Editing a minibinder against a BrnT family toxin

The target is a BrnT family toxin from Alphaproteobacteria.

Target sequence: MDDRWTWDPIKAERNLAKHRVSFELAALVFQDPMQLTFDDPERSEMRFRTLGSVGGAVLVVAHTCPTETEPGRIISARRATPRERRMYHEKP

Starting binder sequence: NNDEEIRQEFKDALQDISEARNLSELIESFEHALDVIEEAAEEKKESLIYTLIFNFIKRLIALLKQQ

Folding the sequences together gives this model.
């Protein structure tokens, strides 16, 4: 089974309680061909944030980068703010 | 590192507040920023809290003057 995304189930449970976004739903962001990805430059581990639309809502997913040998990890997920929704829809 | 995460969330929240175009967006952006404020309080990063609140008030006043 080639599963590009994995996550810590404890973090997924905390994220769902806090943000009401499941990591299963968050993973669907990566199927959005209009997704936007930004790096997170102040981390020793390569971390990224991706904006994508799932079911009419724009989500922001914090994650690592999948490689040929390791799946990417989903770290957190939440709904986008007004500024982030504009970034997604207006593609500035 | 939790400190790096808080600082990135702070930068995002500050930008959300600063770029809010109307009161509805400002309120939604600040509701988001309250998560950052709570985390900053737990980590005793009070200067981040003060900065977020100050900029919220500053943006609020600016938007009200545009009415």
């Amino acid at each position: 089974m080639d599963d590009r995304w994995t996550w810590d189930p404890i973090k997924a449970e905390r994220n769902l309680a806090k943000h009401r976004v499941s990591f299963e739903l968050a993973a669907l962001v990566f199927q959005d061909p209009m997704q936007l990805t930004f790096d997170d430059p102040e981390r020793s581990e390569m971390r990224f944030r991706t904006l994508g639309s799932v079911g009419g809502a724009v989500l922001v997913v914090a994650h690592t980068c999948p490689t040929e040998t390791e799946p990417g990890r989903i770290i957190s997920a939440r709904r986008a703010t007004p500024r982030e929704r504009r970034m997604y829809h207006e593609k500035p | 590192n939790n400190d790096e995460e808080i600082r990135q969330e702070f930068k995002d929240a500050l930008q959300d507040i600063s770029e809010a175009r109307n009161l509805s967006e400002l309120i939604e952006s600040f509701e988001h920023a309250l998560d950052v404020i709570e985390e900053a309080a737990e980590e005793k990063k009070e200067s981040l809290i003060y900065t977020l609140i100050f900029n919220f008030i500053k943006r609020l006043i600016a938007l009200l003057k545009q009415q």

All structures and binding effects described here are computational predictions, not experimental measurements.

Round 1. Status of E5F/D12Y/R21N/E28Q: predicted affinity falls far below that of the starting design. The variant cannot be placed reliably on the target. Originally, binder E5 and D12 in helix 1 form salt bridges with target R47 and R49, loop residue R21 pairs with target E90, and E28 in helix 2 pairs with target R85. Every replacement is uncharged, so lost charge pairing is a plausible cause.

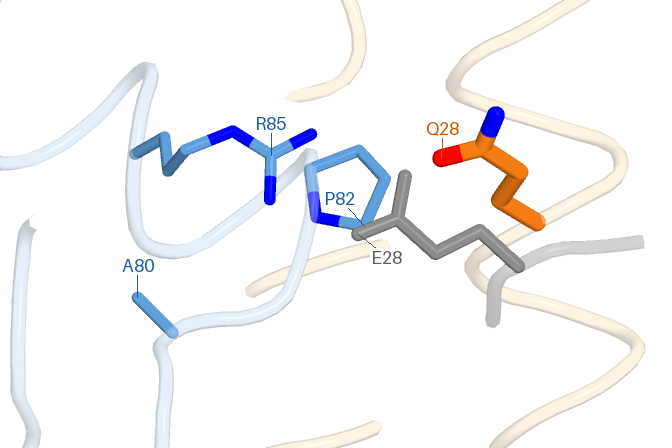
E28Q near target A80, P82 and R85, overlaid on the earlier pose, with the old side chain gray, the new one orange and target residues blue. Only one of the repeated predictions is pictured each time, with dashes for its possible hydrogen bonds; the description keeps to bonds found in a majority of the models.

Round 2. Modeling suggests that, with E4K/K11A/D12N/E25R, the binder loses much of its affinity. No dependable pose emerges. Binder E4 and E25 originally pair with target R43 and R86, so these edits would put positive charges beside arginines. K11A and D12N also remove the charges that pair with target E42 and R49.

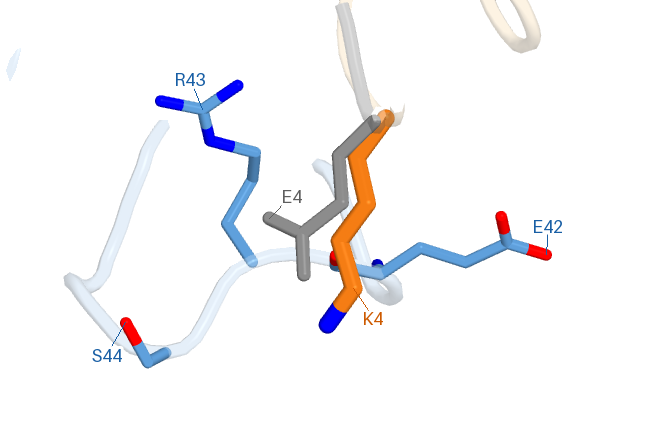
E4K overlaid on the earlier pose, near target E42, R43 and S44.

Round 3. The D12E/L14K variant is predicted to engage the target more strongly than the starting design, and it becomes the working design. Binder E12 keeps the salt bridge to target R49 and remains near the like-charged target E84, while position 14 has no stable contact before or after. Elsewhere, binder E5 settles against target E42, D16 no longer lies close to target E84, and D35 loosens from target K18. The longer acid may ease the fit around the salt bridge, but neither edit is tested alone.

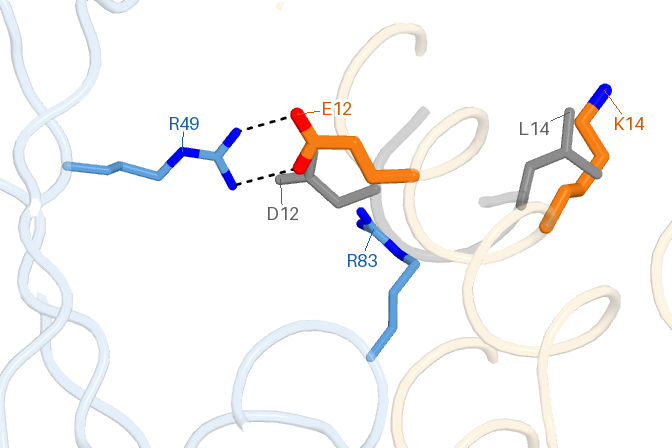
D12E and L14K, with target R49 and R83.

Round 4. Status of E5S/E28D: predicted affinity is greatly diminished relative to the working design. The binder's placement becomes uncertain. Serine cannot reproduce the salt bridge from binder E5 to target R47. Aspartate keeps the charge at binder position 28 but is one methylene shorter, perhaps too short both to lie against target P82 and to reach R85.

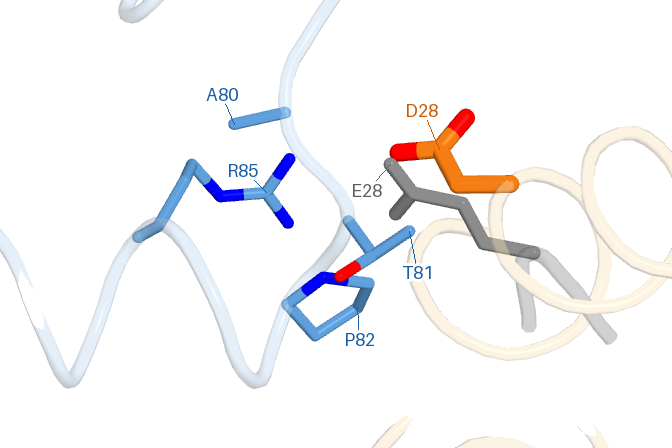
E28D, with target A80, T81, P82 and R85.

Round 5. Modeling suggests that, with R21N/D35E, the binder roughly retains its affinity. Binder R21 lies against target R86 despite their shared charge, whereas N21 only grazes it, possibly trading lost contact for reduced repulsion. Binder position 35, in helix 2, stays peripheral, brushing target K18 and now H19. The working design is unchanged, and R21N alone seems unlikely to explain round 1.

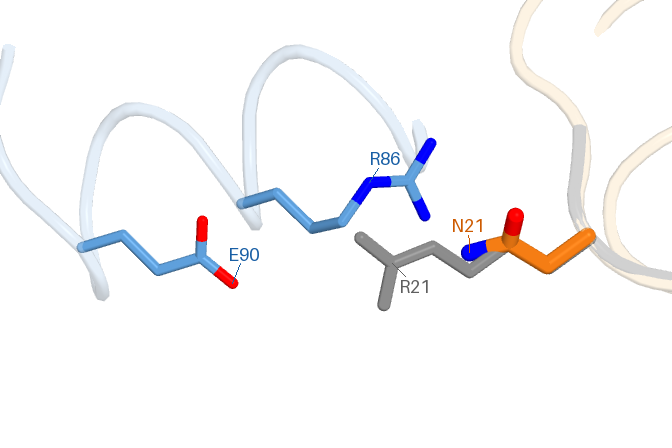
R21N, with target R86 and E90.

Round 6. The Q15D/E25A variant is expected to engage the target far less strongly than the working design. Its binding position is unresolved. In the working design, binder Q15 in helix 1 rests against target R83, and E25 in helix 2 contacts target P82 while pairing with R86. Alanine gives up both reach and charge, and placing a short acid near target R83 evidently does not compensate.

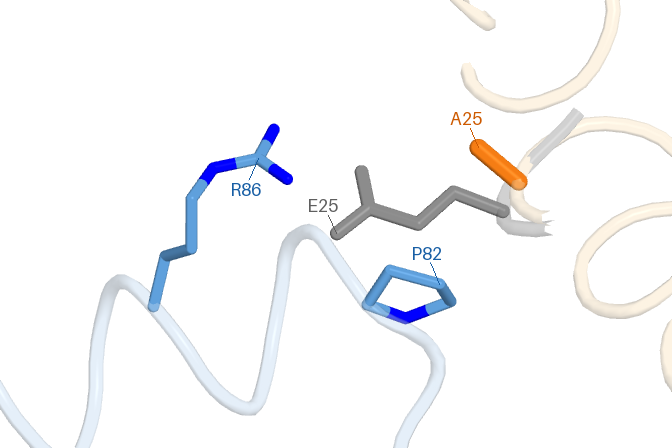
E25A, with target P82 and R86.

Round 7. Status of E5D/E28Y: computed affinity drops sharply from that of the working design. The model finds no trustworthy arrangement of the complex. E5D shortens the binder acid that reaches target R47, and E28Y puts a bulky, neutral ring where glutamate meets target P82 and R85. These are the same positions edited in round 4, so their contributions remain entangled.

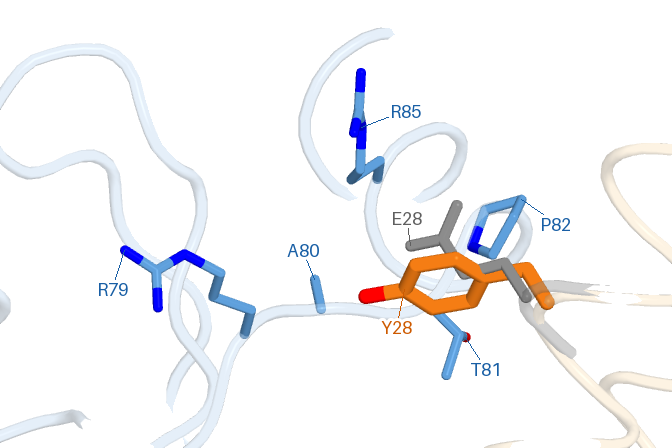
E28Y, with target R79, A80, T81, P82 and R85.

Round 8. Modeling suggests that N1Q/E4D/E28P/D35E costs the binder a large part of its affinity. The variant does not dock convincingly. Binder N1 has no lasting contact, E4D keeps a negative charge at a position near target E42, and D35E is tolerated in round 5. E28P is the likeliest cause, since proline removes the partner of target R85 and, lacking a backbone amide hydrogen, can distort helix 2.

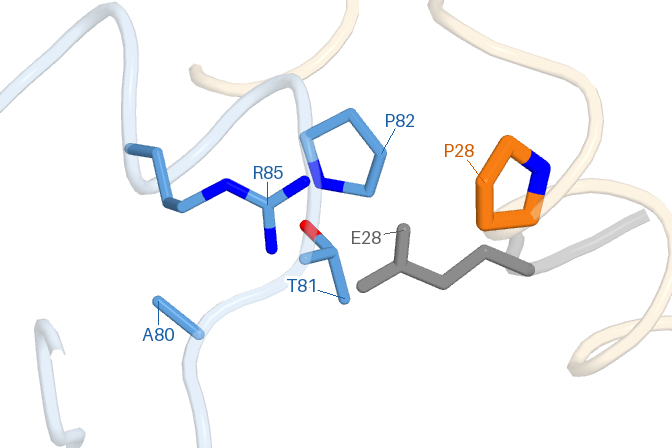
E28P overlaid on the earlier pose, near target A80, T81, P82 and R85.

Round 9. The E4P/E12S/D16L/R21S variant is predicted to bind much more weakly than the working design. No reliable pose is available to inspect. Binder D16, in helix 1, normally hydrogen-bonds to target T81 and forms a salt bridge with R83, and a leucine side chain can do neither. E12S also removes the partner of target R49, so this face of the helix probably loses much of its polar attachment.

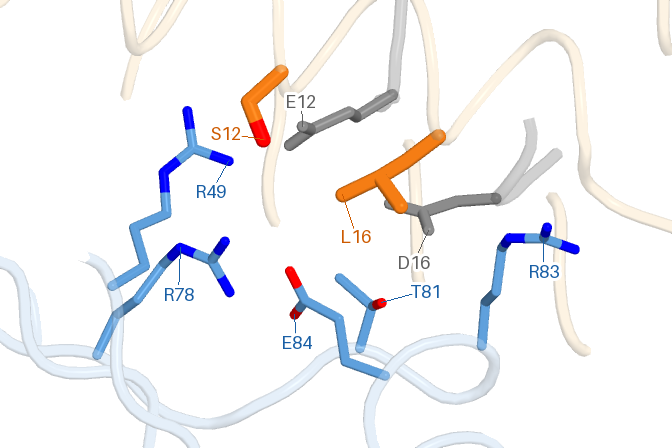
D16L and E12S, with target R49, R78, T81, R83 and E84.

Round 10. Status of E4P/D16E/E19K/E28G: predicted affinity is far lower than in the working design. The docking geometry is again uncertain. Binder E19 lies along target R83 and makes a backbone hydrogen bond with R86, so lysine would add positive charge between arginines. D16E may overreach target T81, and E28G deletes the side chain that meets target P82 and R85. Any of these could contribute.

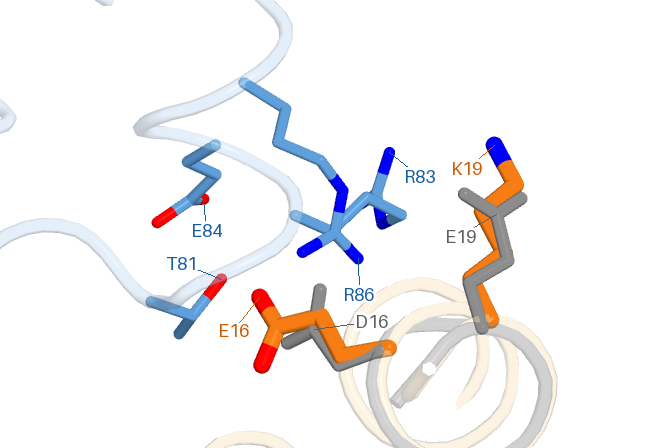
D16E and E19K overlaid on the earlier pose, near target T81, R83, E84 and R86.

Round 11. Modeling suggests that, with Q15I/R21L, the binder suffers a large loss of affinity. The pose remains well defined: binder I15 still rests on target R83, and L21 contacts target R86 without the former charge repulsion. Binder E5 shifts its close contact from target E42 to R43. These contacts do not explain the loss, although beta-branched isoleucine may suit helix 1 poorly.

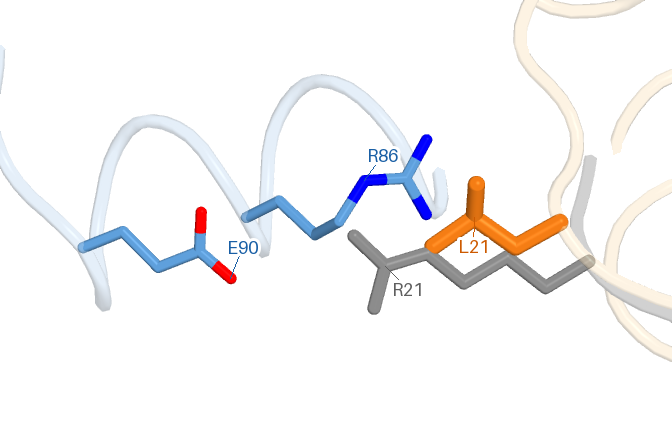
R21L, with target R86 and E90.

Round 12. The E19L/E25K/E28L/E39D variant is expected to hold the target far less tightly than the working design. Its orientation cannot be established. The edits remove the binder acids facing target R83, R85 and R86, with a charge reversal at position 25, and shorten E39 in helix 2, which pairs with target K18. The leucines might preserve nonpolar contact, but this basic patch appears to need complementary charge.

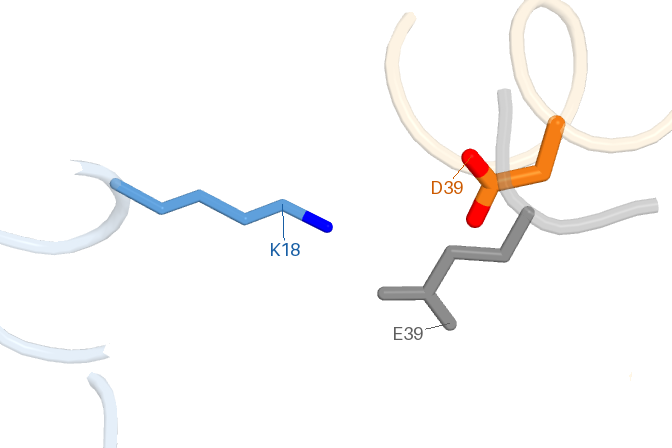
E39D overlaid on the earlier pose, near target K18.

Round 13. Status of E12D/Q15M/D16A/E25N: modeled affinity is greatly reduced from that of the working design. The binder adopts a shifted pose, in which its D12 pairs with target R49 and R78 and its M15 still lies against target R83. Binder A16 touches target T81 but loses the hydrogen bond to it and the salt bridge to R83. Binder N25 stays on target P82 but offers R86 a hydrogen bond in place of a salt bridge. The weakened polar contacts at 16 and 25 probably outweigh the new pairing at 12.

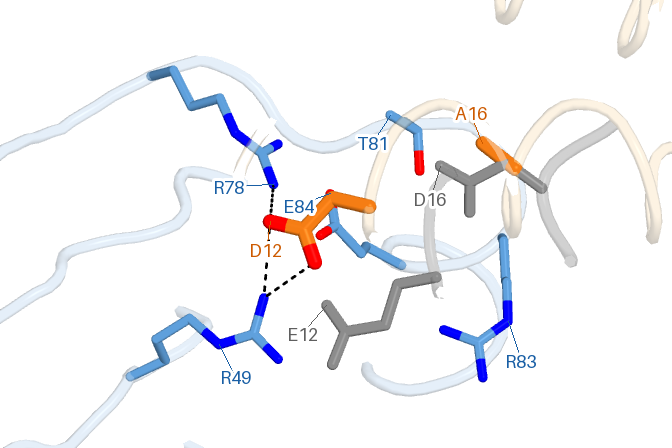
E12D and D16A, with target R49, R78, T81, R83 and E84.

Round 14. Modeling suggests that, with N1W/E25M, the binder's affinity declines steeply. The complex has no dependable geometry. Methionine is long enough to cover target P82 as binder E25 does, but cannot form a salt bridge with target R86. Because binder N1 lacks a stable contact, the missing charge is the more likely cause, though an effect of the terminal tryptophan is not excluded.

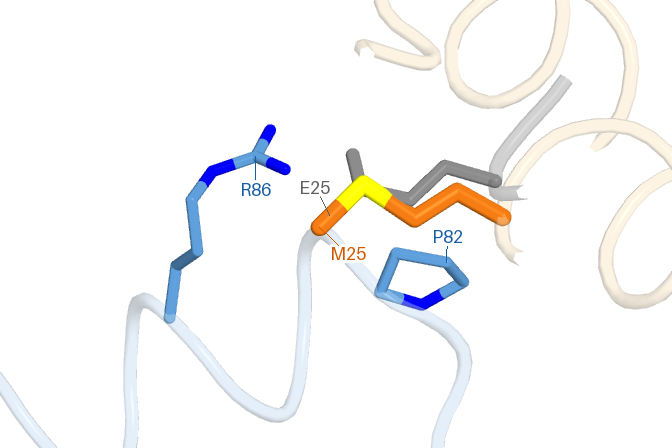
E25M, with target P82 and R86.

Round 15. The N1P/D16Y/D35S/E39W variant is predicted to engage the target much less strongly than the working design. It cannot be positioned with confidence. Binder positions 1 and 35 have little or no target contact. The more plausible causes are the aromatic rings that replace binder D16, at target T81 and R83, and binder E39, at target K18, each exchanging a charge pair for bulk.

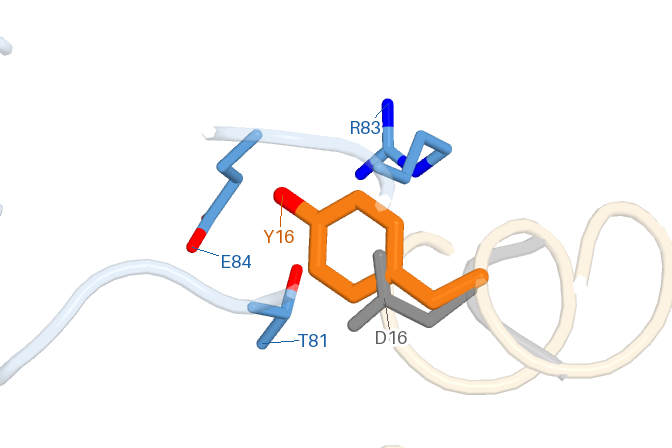
D16Y overlaid on the earlier pose, near target T81, R83 and E84.

Round 16. Status of N1P/L48K: predicted affinity is diminished relative to the working design, though less severely than in round 15. Neither the binder's first residue nor position 48 in helix 3 has a persistent target contact, before or after. Binder H32 gains a hydrogen bond to target R78, and D35 returns to target K18. These contacts do not account for the decline, which may reflect an effect on the binder's own fold.

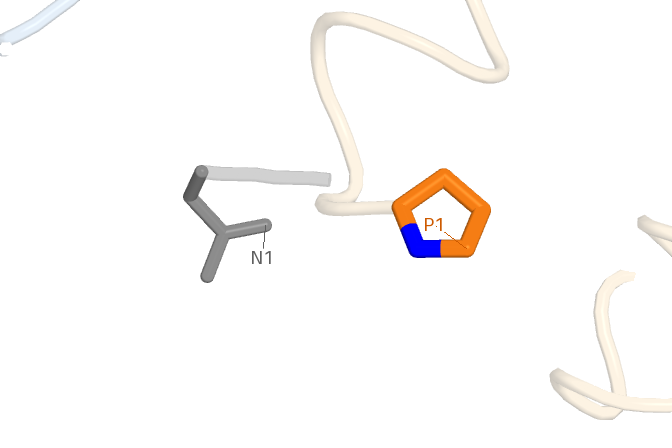
N1P, with the old binder overlaid on the new pose and no target residue close enough to draw.

Round 17. Modeling suggests that, with D16Y/R21Y/E28V/H32T, the binder gives up much of its affinity. No credible pose results. The edits remove the binder acids paired with target R83 and R85 and shrink H32, which lies against target R78 and T81 from helix 2. Earlier variants at binder positions 16 and 28 fare similarly, so the effects of R21Y and H32T cannot be judged.

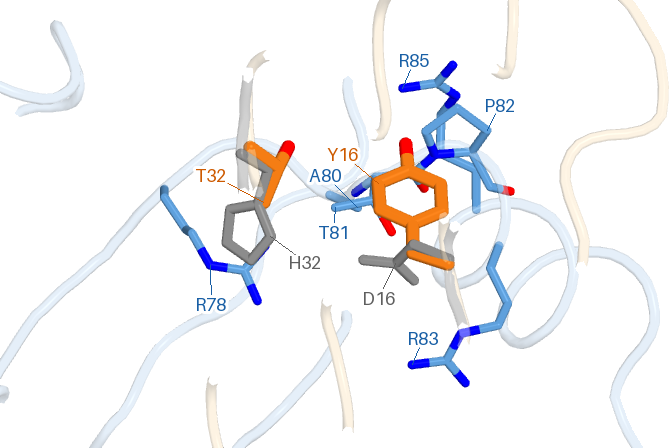
D16Y and H32T overlaid on the earlier pose, near target R78, A80, T81, P82, R83 and R85.

Round 18. The E4G/Q8R/Q15L/I61V variant is predicted to engage the target more strongly than the working design, and replaces it. In helix 1, binder R8 forms a salt bridge with target D40 where Q8 had no stable contact, although it also approaches target R49. E4G removes a negative charge near target E42. Binder L15 keeps the contact with target R83, perhaps against the arginine's hydrocarbon stem, and position 61 in helix 3 stays away from the target. Better charge matching is a reasonable inference, but no single edit is isolated.

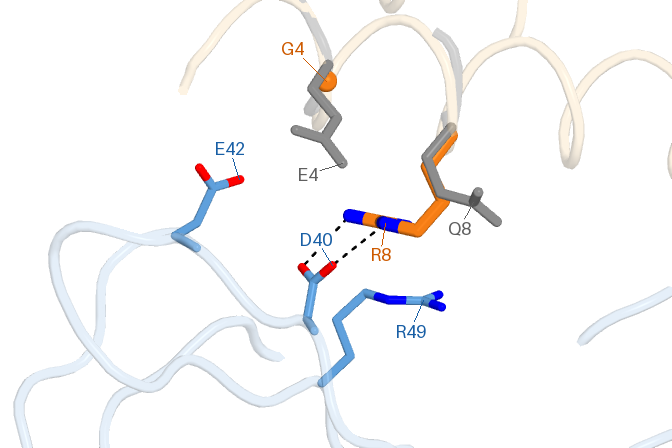
Q8R and E4G, with target D40, E42 and R49.

The best design overall comes from round 18. It carries E4G/Q8R/D12E/L14K/Q15L/I61V and has a confidently modeled interface, with higher predicted affinity than the starting design.

Final binder sequence: NNDGEIRREFKEAKLDISEARNLSELIESFEHALDVIEEAAEEKKESLIYTLIFNFIKRLVALLKQQ

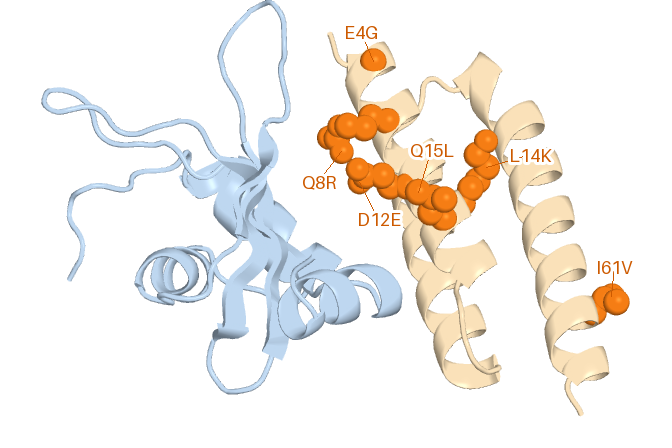
The final complex, with the target pale blue, the binder pale orange and side chains that differ from the start shown as orange spheres.

The predictions favor a binder that presents acids to the target's basic residues, especially the arginines of the helix beginning at P82. The most consistent evidence is for binder D16 at target T81 and R83, E25 at target P82 and R86, and E28 at target P82 and R85. Every variant that changes one of these has much lower predicted affinity, even when the charge is kept at 16 or 28, although each also carries other edits. Binder position 12 appears to need an acid for target R49, with glutamate in the best design.

Around this core, the models retain binder E19 at target R83 and R86, H32 at target R78 and T81, and E39 at target K18. Near the target's acidic D40 and E42, the favored combination has arginine at binder position 8 and no acid at 4. Binder E5 ends up near these same acids without its original salt bridge, so its value is uncertain. Leucine fits at binder position 15, but variants with isoleucine or methionine there fare poorly, so hydrophobicity alone is no guide. Binder positions 21 and 35 tolerate asparagine and glutamate, respectively.

The predictions argue against neutralizing or reversing the core acids, replacing them with bulky rings or proline, and assuming that residues away from the target can be changed at no cost.